# Editing a minibinder against a bacterial PqqD family protein

The target is a bacterial PqqD family protein.

Target sequence: MDFTEKIYKKDDSIVYRKIADEFIMVPIRQNVGDLESIYTLNETAARIWELIDGKVKVRKIKERIVEEFEVTPEEAEKDIIEHLRQLEGIKAIVEG

Starting binder: SNFLYQLIQALLRLLKRLIEAEEEGEETEEVEELKEEIAELLAMLRRFRRQAEEEEEEEDFGVRLRFSNNISIFELPPPPPQ

Structure prediction before any mutation:
């Protein structure tokens, strides 16, 4: 009911770059004693990040991942839930 | 330990320069050279990550690490207060 109907948007403090075959995110926060961090993503995680736009529901992200990768819908859903929880935990995304 | 810390520091410095150069509209050979340097360092980090995944959540390297199938997190500790 609730999770696949959620819509997420990217936090403005996250810079994403694809460099060669690497996918990275760098949080740019300067004034609160934050740790400096680099996040590296695998190809599926990078695609999920690219699909997050403040408009699509998680359900649609799952459909796209199943279409573009060789995964079952059940595997995709589990992977996406875990990844979105991780992104929320590092404040890279917010619901809404 | 010191190796990973220095690798992450170098990556962050180069990435910051790259982001700034791209935002200023520099599409020059310097931008491409920055990307090549960053790619080399990222390849080193990828090899390190593969080794460290068997140790999970280890902090022996002076860098905080978290791994999953999807994302790897490398965080520098905060600088000491002045």
């Amino acid at each position: 009911m609730d999770f696949t109907e959620k819509i997420y948007k990217k936090d403005d403090s996250i810079v994403y770059r694809k460099i060669a075959d690497e996918f990275i995110m760098v949080p740019i926060r300067q004034n609160v004693g934050d740790l400096e961090s680099i996040y590296t993503l695998n190809e599926t995680a990078a695609r999920i990040w690219e699909l997050i736009d403040g408009k699509v529901k998680v359900r649609k992200i799952k459909e796209r991942i199943v279409e573009e990768f060789e995964v079952t819908p059940e595997e995709a859903e589990k992977d996406i839930i875990e990844h979105l929880r991780q992104l929320e935990g590092i404040k890279a995304i917010v619901e809404g | 330990s010191n190796f990973l810390y220095q690798l992450i520091q170098a990556l962050l410095r180069l990435l910051k320069r790259l982001i700034e150069a791209e935002e200023e509209g520099e599409e020059t050979e310097e931008v491409e050279e920055l990307k090549e340097e960053i790619a080399e360092l990222l390849a080193m980090l990828r090899r390190f990550r593969r080794q460290a995944e068997e140790e999970e959540e280890e902090e022996d390297f002076g860098v905080r690490l978290r791994f999953s199938n999807n994302i790897s997190i490398f965080e520098l500790p905060p600088p000491p207060p002045q």

All structures and effects on binding described here come from computation, not from experiment.

## Round 1

Problem: Binder L42 rests against target E22 and I24, S68 hydrogen-bonds to target Q86, and E75 touches target S37. What does L42V+S68F+E75K do?

Solution: It ranks far below the start, which remains the running best. V42 keeps both partners, but F68 and K75 only graze the target. Losing the hydrogen bond to Q86 may contribute.

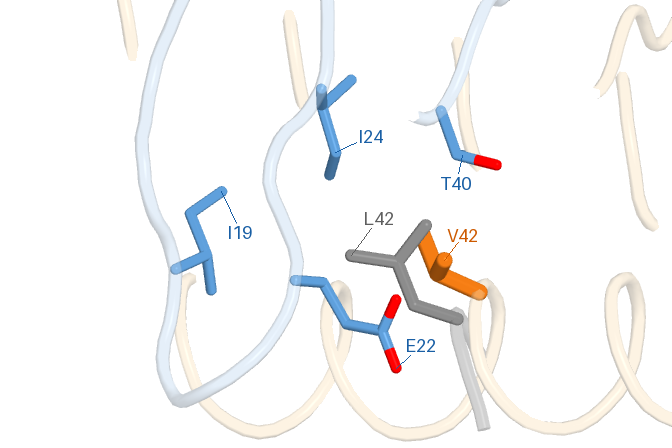
L42V near target I19, E22, I24 and T40, with the old side chain gray, the new one orange and target residues blue. The close-ups each come from a single predicted structure, whose polar contacts are dashed; the discussion ignores those that don't recur across predictions.

## Round 2

Problem: Binder Q9 has no stable partner, I19 meets target V15, and S68 bonds to target Q86. How does Q9K+I19V+S68E fare?

Solution: It is predicted to improve binding and becomes the running best. K9 forms a salt bridge with target E36, while V19 and E68 stay against their partners. The new charge pair is a plausible, though unisolated, cause.

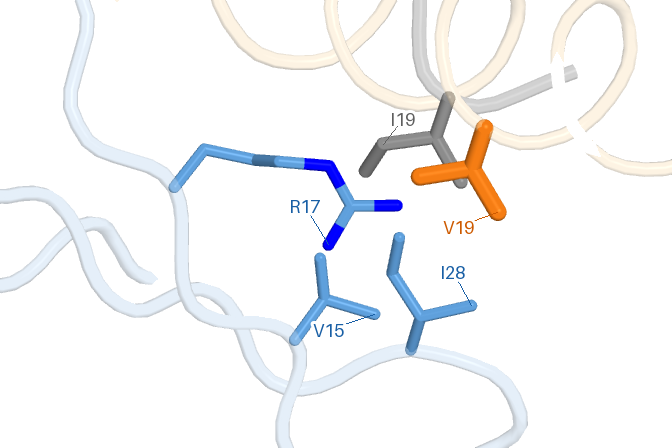
I19V near target V15, R17 and I28.

## Round 3

Problem: Binder L11 contacts target I38, L12 contacts target V26, E36 and I38, and R46 pairs with target E22. What follows from L11F+L12Y+R46Q?

Solution: Affinity is expected to fall sharply. F11 adds target I24, Y12 hydrogen-bonds to the target's P27 backbone, and Q46 loses the salt bridge. The binder shifts, suggesting that the aromatic rings cannot fit without displacing its first helix.

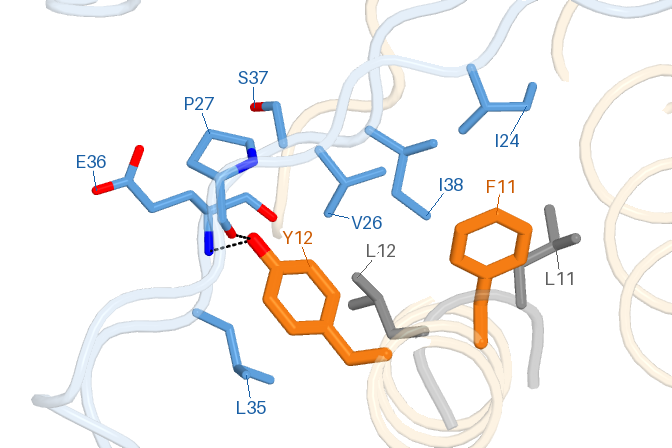
L12Y and L11F near target I24, V26, P27, E36 and I38.

## Round 4

Problem: Binder L11 and L12 both lean on target I38, while L76 makes a backbone hydrogen bond with target E36. Where does L11I+L12K+L76N rank?

Solution: Far lower. K12 forms a salt bridge with target E36, but K9 loses its own, N76 loses the backbone bond, and the binder moves. A new charge pair probably cannot compensate for loosened strand pairing.

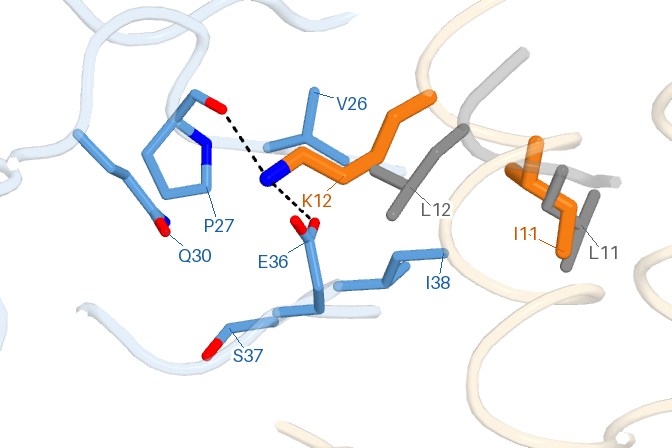
L12K and L11I near target V26, P27, E36 and I38.

## Round 5

Problem: Binder K16 and R46 form salt bridges with target E36 and E22 respectively, and E68 lies against target Q86. What is the effect of K16E+R46W+E68H?

Solution: It is predicted to impair binding severely. Both bridges disappear, although W46 hydrogen-bonds to target E22, and H68 has no lasting contact. Placing acidic E16 near target E36 may add repulsion.

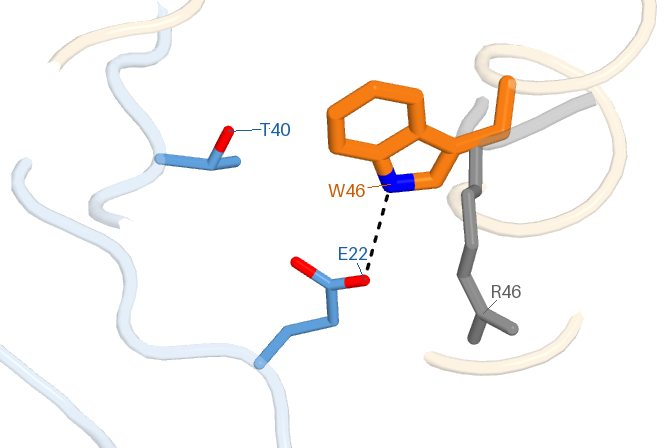
R46W near target E22 and T40.

## Round 6

Problem: Binder L15 touches target I24 and P78 touches target L35, while K35 and P77 only brush the target. How does L15V+K35R+P77V+P78G compare?

Solution: It ranks higher and is carried forward. V15 meets target V26, G78 loses contact, and V77 stays peripheral. R35 hydrogen-bonds to the target's K18 backbone, despite the like charge of target R17 nearby. That bond or the repacked helix may account for the gain.

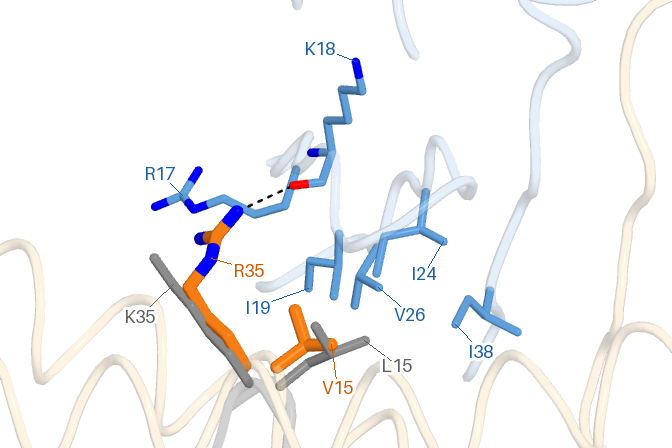
L15V and K35R near target R17, K18, I24 and V26.

## Round 7

Problem: Binder N69 skims target D79, I71 nestles against target Y39, L41 and Q86, and S72 pairs backbones with target T40. What does N69R+I71M+S72I change?

Solution: The rank is about the same, so the running best stands. R69 gains a salt bridge with target D79, M71 adds target H83, and I72 keeps the pairing. Binder N70 loses its contact with H83, perhaps offsetting these gains.

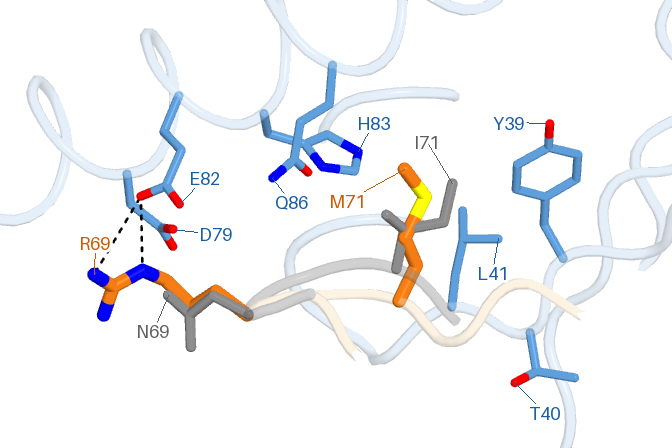
I71M and N69R near target Y39, L41, D79, H83 and Q86.

## Round 8

Problem: Binder S72 and L76 make backbone bonds with target T40 and E36 respectively, and E75 touches target L35. What happens with S72N+E75A+L76E?

Solution: The design ranks much lower. N72 keeps its bond, but A75 scarcely reaches the target and E76 no longer pairs with target E36. As in round 4, a polar replacement for L76 seems to fray the strand's end.

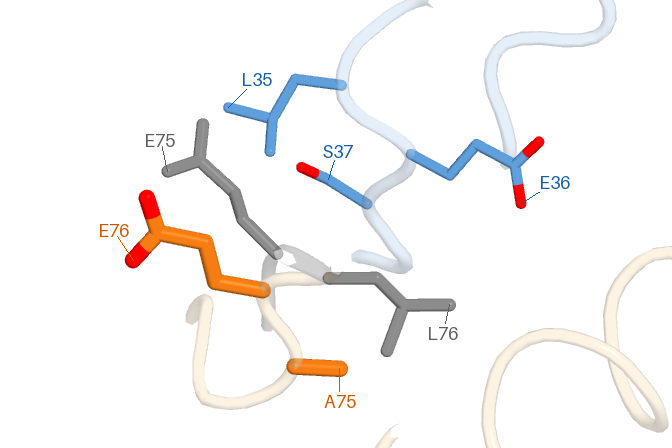
L76E and E75A near target L35, E36 and S37.

## Round 9

Problem: Binder L12 contacts target V26 and E36, F74 pairs with and leans on target I38, and E75 meets target L35. How does L12V+F74A+E75R perform?

Solution: It is expected to reduce affinity. V12 loses target V26 and A74 keeps only its backbone bond. R75 hydrogen-bonds to target S37 and Y39, apparently too little to repay the lost hydrophobic contact.

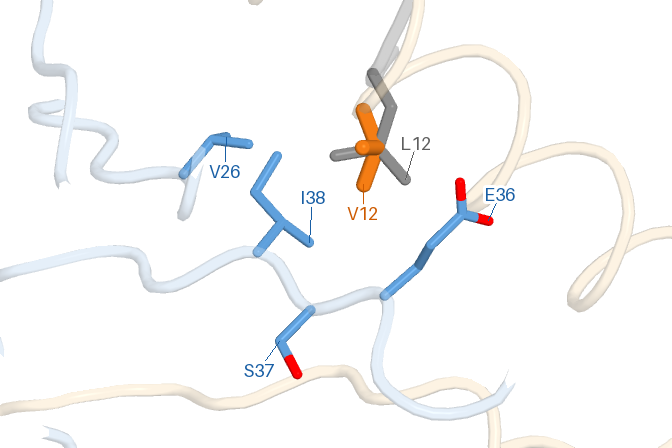
L12V near target V26, E36, S37 and I38.

## Round 10

Problem: Binder L18 grazes target R17 and I19, I38 touches target I19, R46 pairs with target E22, and I73 rests on target Y39. What comes of L18N+I38V+R46K+I73L?

Solution: A large drop in rank. V38, K46 and L73 all keep their partners, so the contacts explain little, though binder K9 loses its salt bridge. Polar N18 might weaken the packing between the binder's helices.

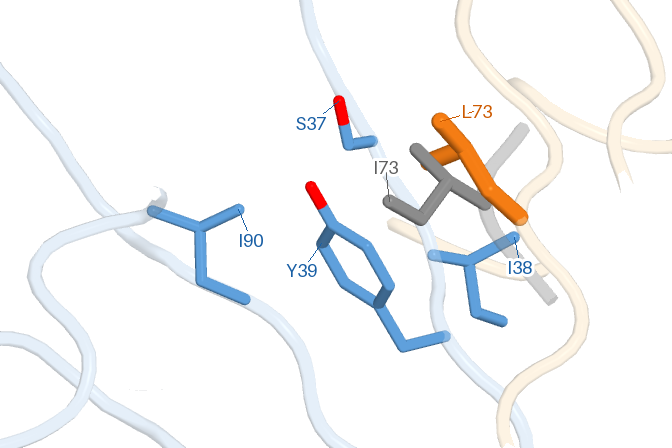
I73L near target S37, I38, Y39 and I90.

## Round 11

Problem: Binder L12 touches target V26 and E36, L45 brushes target T40, and N70 hydrogen-bonds to target N42, including backbone to backbone. What does L12K+L45Y+N70I do?

Solution: Predicted binding is greatly impaired. I70 loses its bonds to target N42, Y45 finds no partner, and K12 takes over target E36 from K9. The binder shifts, as it did with K12 before, hinting that lysine suits this partly hydrophobic spot poorly.

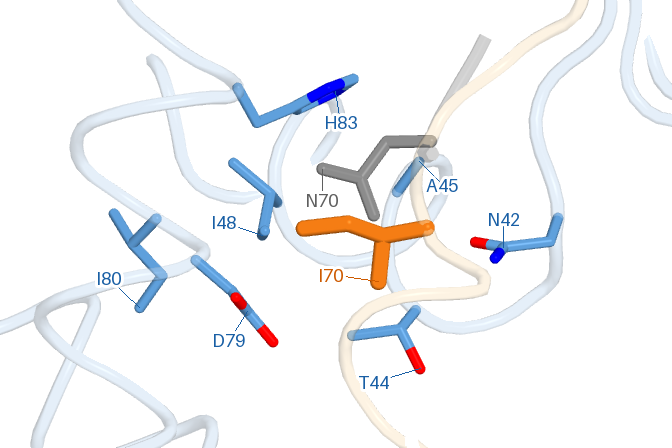
N70I near target N42, A45, D79 and H83.

## Round 12

Problem: Binder E68, I73 and E75 lie against target Q86, Y39 and L35 respectively. Where does E68H+I73K+E75A land?

Solution: Below the running best. H68 gains a hydrogen bond to target Q86 and K73 still touches target Y39, but A75 loses target L35. Binder K9, N70 and I71 also shed contacts, so the cost may be spread across the interface.

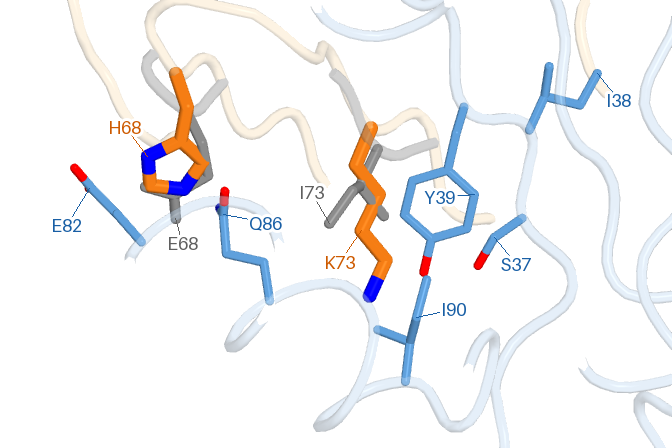
I73K and E68H near target Y39, E82, Q86 and I90.

## Round 13

Problem: Binder L42 covers target I19, E22 and I24, while A39 and N69 make only glancing contacts. What results from A39Y+L42Q+N69A?

Solution: Expected affinity is much reduced. Y39 reaches target I19 and A20, and A69 meets target E82 and Q86, but Q42 retains only target I19. Glutamine is probably a poor cover for those two target isoleucines.

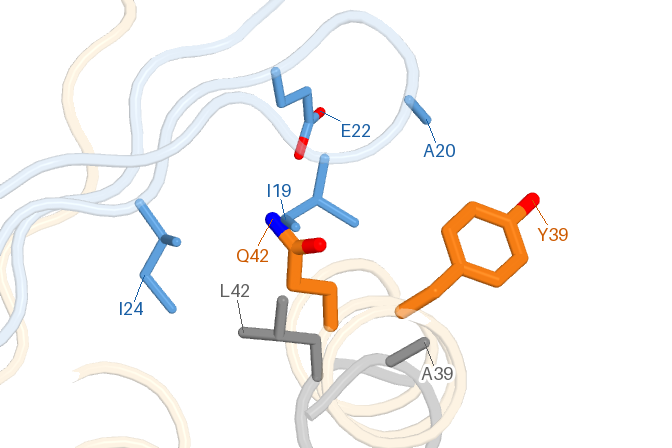
L42Q and A39Y near target I19, A20, E22 and I24.

## Round 14

Problem: Binder L11 and F74 contact target I38, binder I38 contacts target I19, and R46 pairs with target E22. How does L11V+I38L+R46A+F74L rank?

Solution: About level, leaving the running best in place. V11 and L38 keep their partners, L74 keeps only its backbone bond, and A46 gives up the salt bridge. That bridge therefore looks dispensable here, and its loss alone is unlikely to explain rounds 3 and 5.

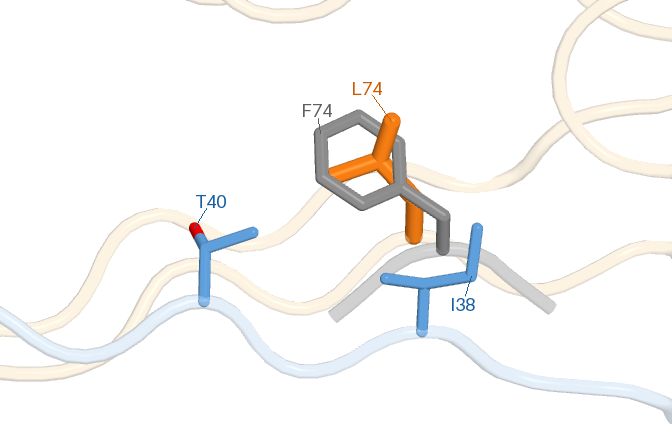
F74L near target I38 and T40.

## Round 15

Problem: Binder I71 touches target Y39, L41 and Q86, S72 pairs with target T40, and I73 meets target Y39. What does I71M+S72T+I73T bring?

Solution: It is expected to enhance affinity and becomes the running best. M71 trades target Q86 for H83 and I90, while both threonines preserve the earlier contacts. Methionine's reach and threonine's preference for strands may work together, since I71M with different companions brought no net gain in round 7.

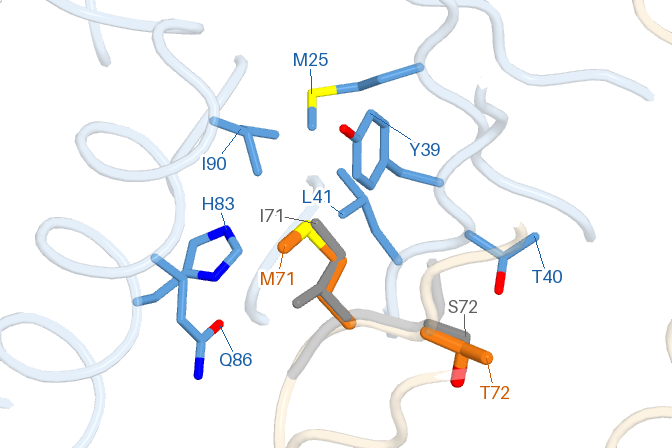
I71M and S72T near target Y39, T40, L41, H83 and I90.

## Round 16

Problem: Binder R49 bonds to target E22 and T40, R64 skims target L35, and F74 pairs backbones with target I38. How does R49K+R64F+F74V fare?

Solution: It ranks lower. V74 keeps the pairing and F64 makes no stable contact. K49 holds target T40 but loses its salt bridge to target E22, and binder K16 loses its bridge too. Weaker charge pairing is a possible cause.

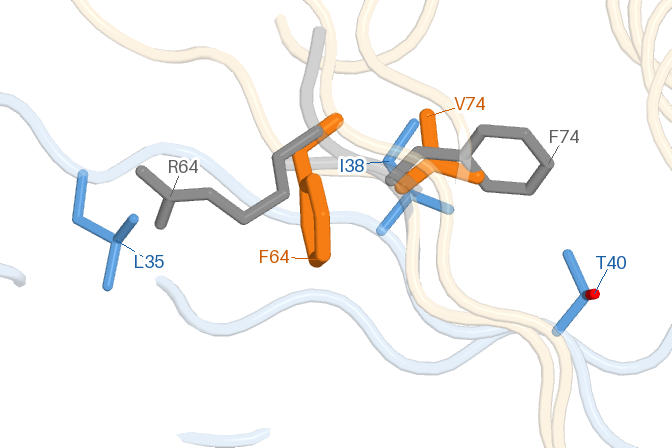
F74V and R64F near target L35, I38 and T40.

## Round 17

Problem: Binder K16 contacts target I28 and E36, N69 hydrogen-bonds to target N42 and D79, and E75 touches target L35. What follows from K16R+N69R+E75Q?

Solution: Predicted binding is essentially unchanged, and the edits are not kept. R69 forms a salt bridge with target D79, Q75 bonds to target S37, and R16 still pairs with target E36. Contacts with target I28 and I90 are lost, perhaps cancelling the polar gains.

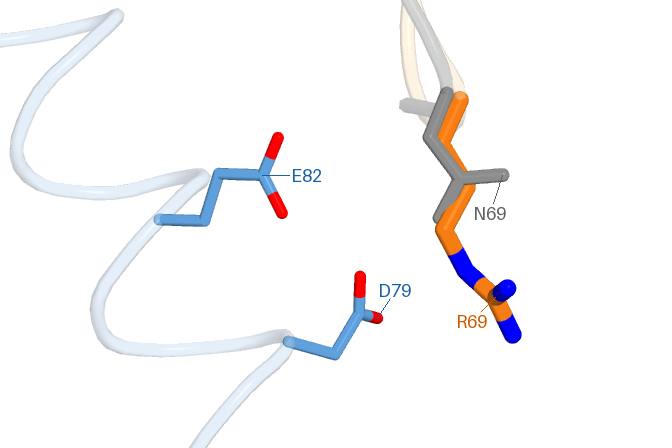
N69R near target D79 and E82.

## Round 18

Problem: Binder L12 touches target V26, E36 and I38, A39 grazes target I19, L42 covers target I19, E22 and I24, and N70 bonds to target N42 and D79. What does L12P+A39P+L42Q+N70V do?

Solution: It ranks far lower. P12 loses target E36, and V70 keeps its backbone pairing but loses the bond to target D79. P39 touches target I19 and Q42 hydrogen-bonds to target E22. A proline in each helix probably distorts the binder, since proline cannot donate a backbone hydrogen bond.

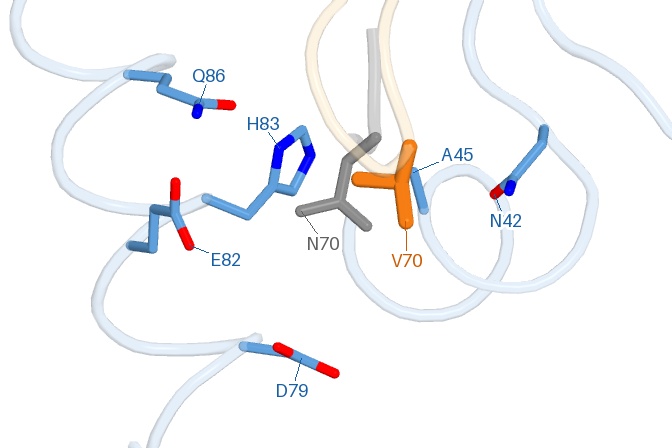
N70V near target N42, A45, D79 and H83.

## What this target wants

The overall best comes from round 15 and ranks far above the start, with a confidently predicted interface. It carries Q9K+L15V+I19V+K35R+S68E+I71M+S72T+I73T+P77V+P78G.

Final binder: SNFLYQLIKALLRLVKRLVEAEEEGEETEEVEELREEIAELLAMLRRFRRQAEEEEEEEDFGVRLRFENNMTTFELVGPPPQ

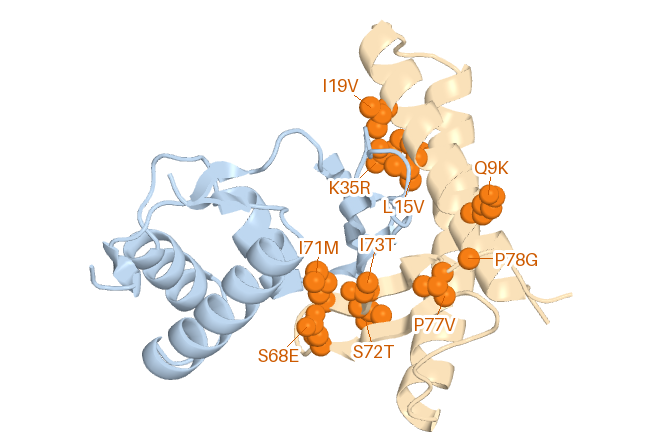
The final complex, with the target pale blue, the binder pale orange and side chains that differ from the start as orange spheres.

Because the edits came in groups, preferences at single positions are inferences. The predictions favor continuous backbone pairing of binder N70, T72, F74 and L76 with target N42, T40, I38 and E36. Along this stretch they favor asparagine at 70, methionine at 71 reaching target Y39, L41, H83 and I90, threonines at 72 and 73, and large hydrophobic side chains at 74 and 76.

On the helices, they favor aliphatic side chains: binder I8, L11, L12 and V15 over target I38 and V26, and binder I38 and L42 over target I19 and I24. Around these, binder K16 and R49 complement target E36 and E22, and R35 bonds to the target's K18 backbone. The charge at binder 46 appears optional, and arginine at 69 shows no net benefit.

The predictions disfavor designs that replace binder L12, L42 or N70, put a polar residue at 76 or an acid at 16, or insert prolines into the helices.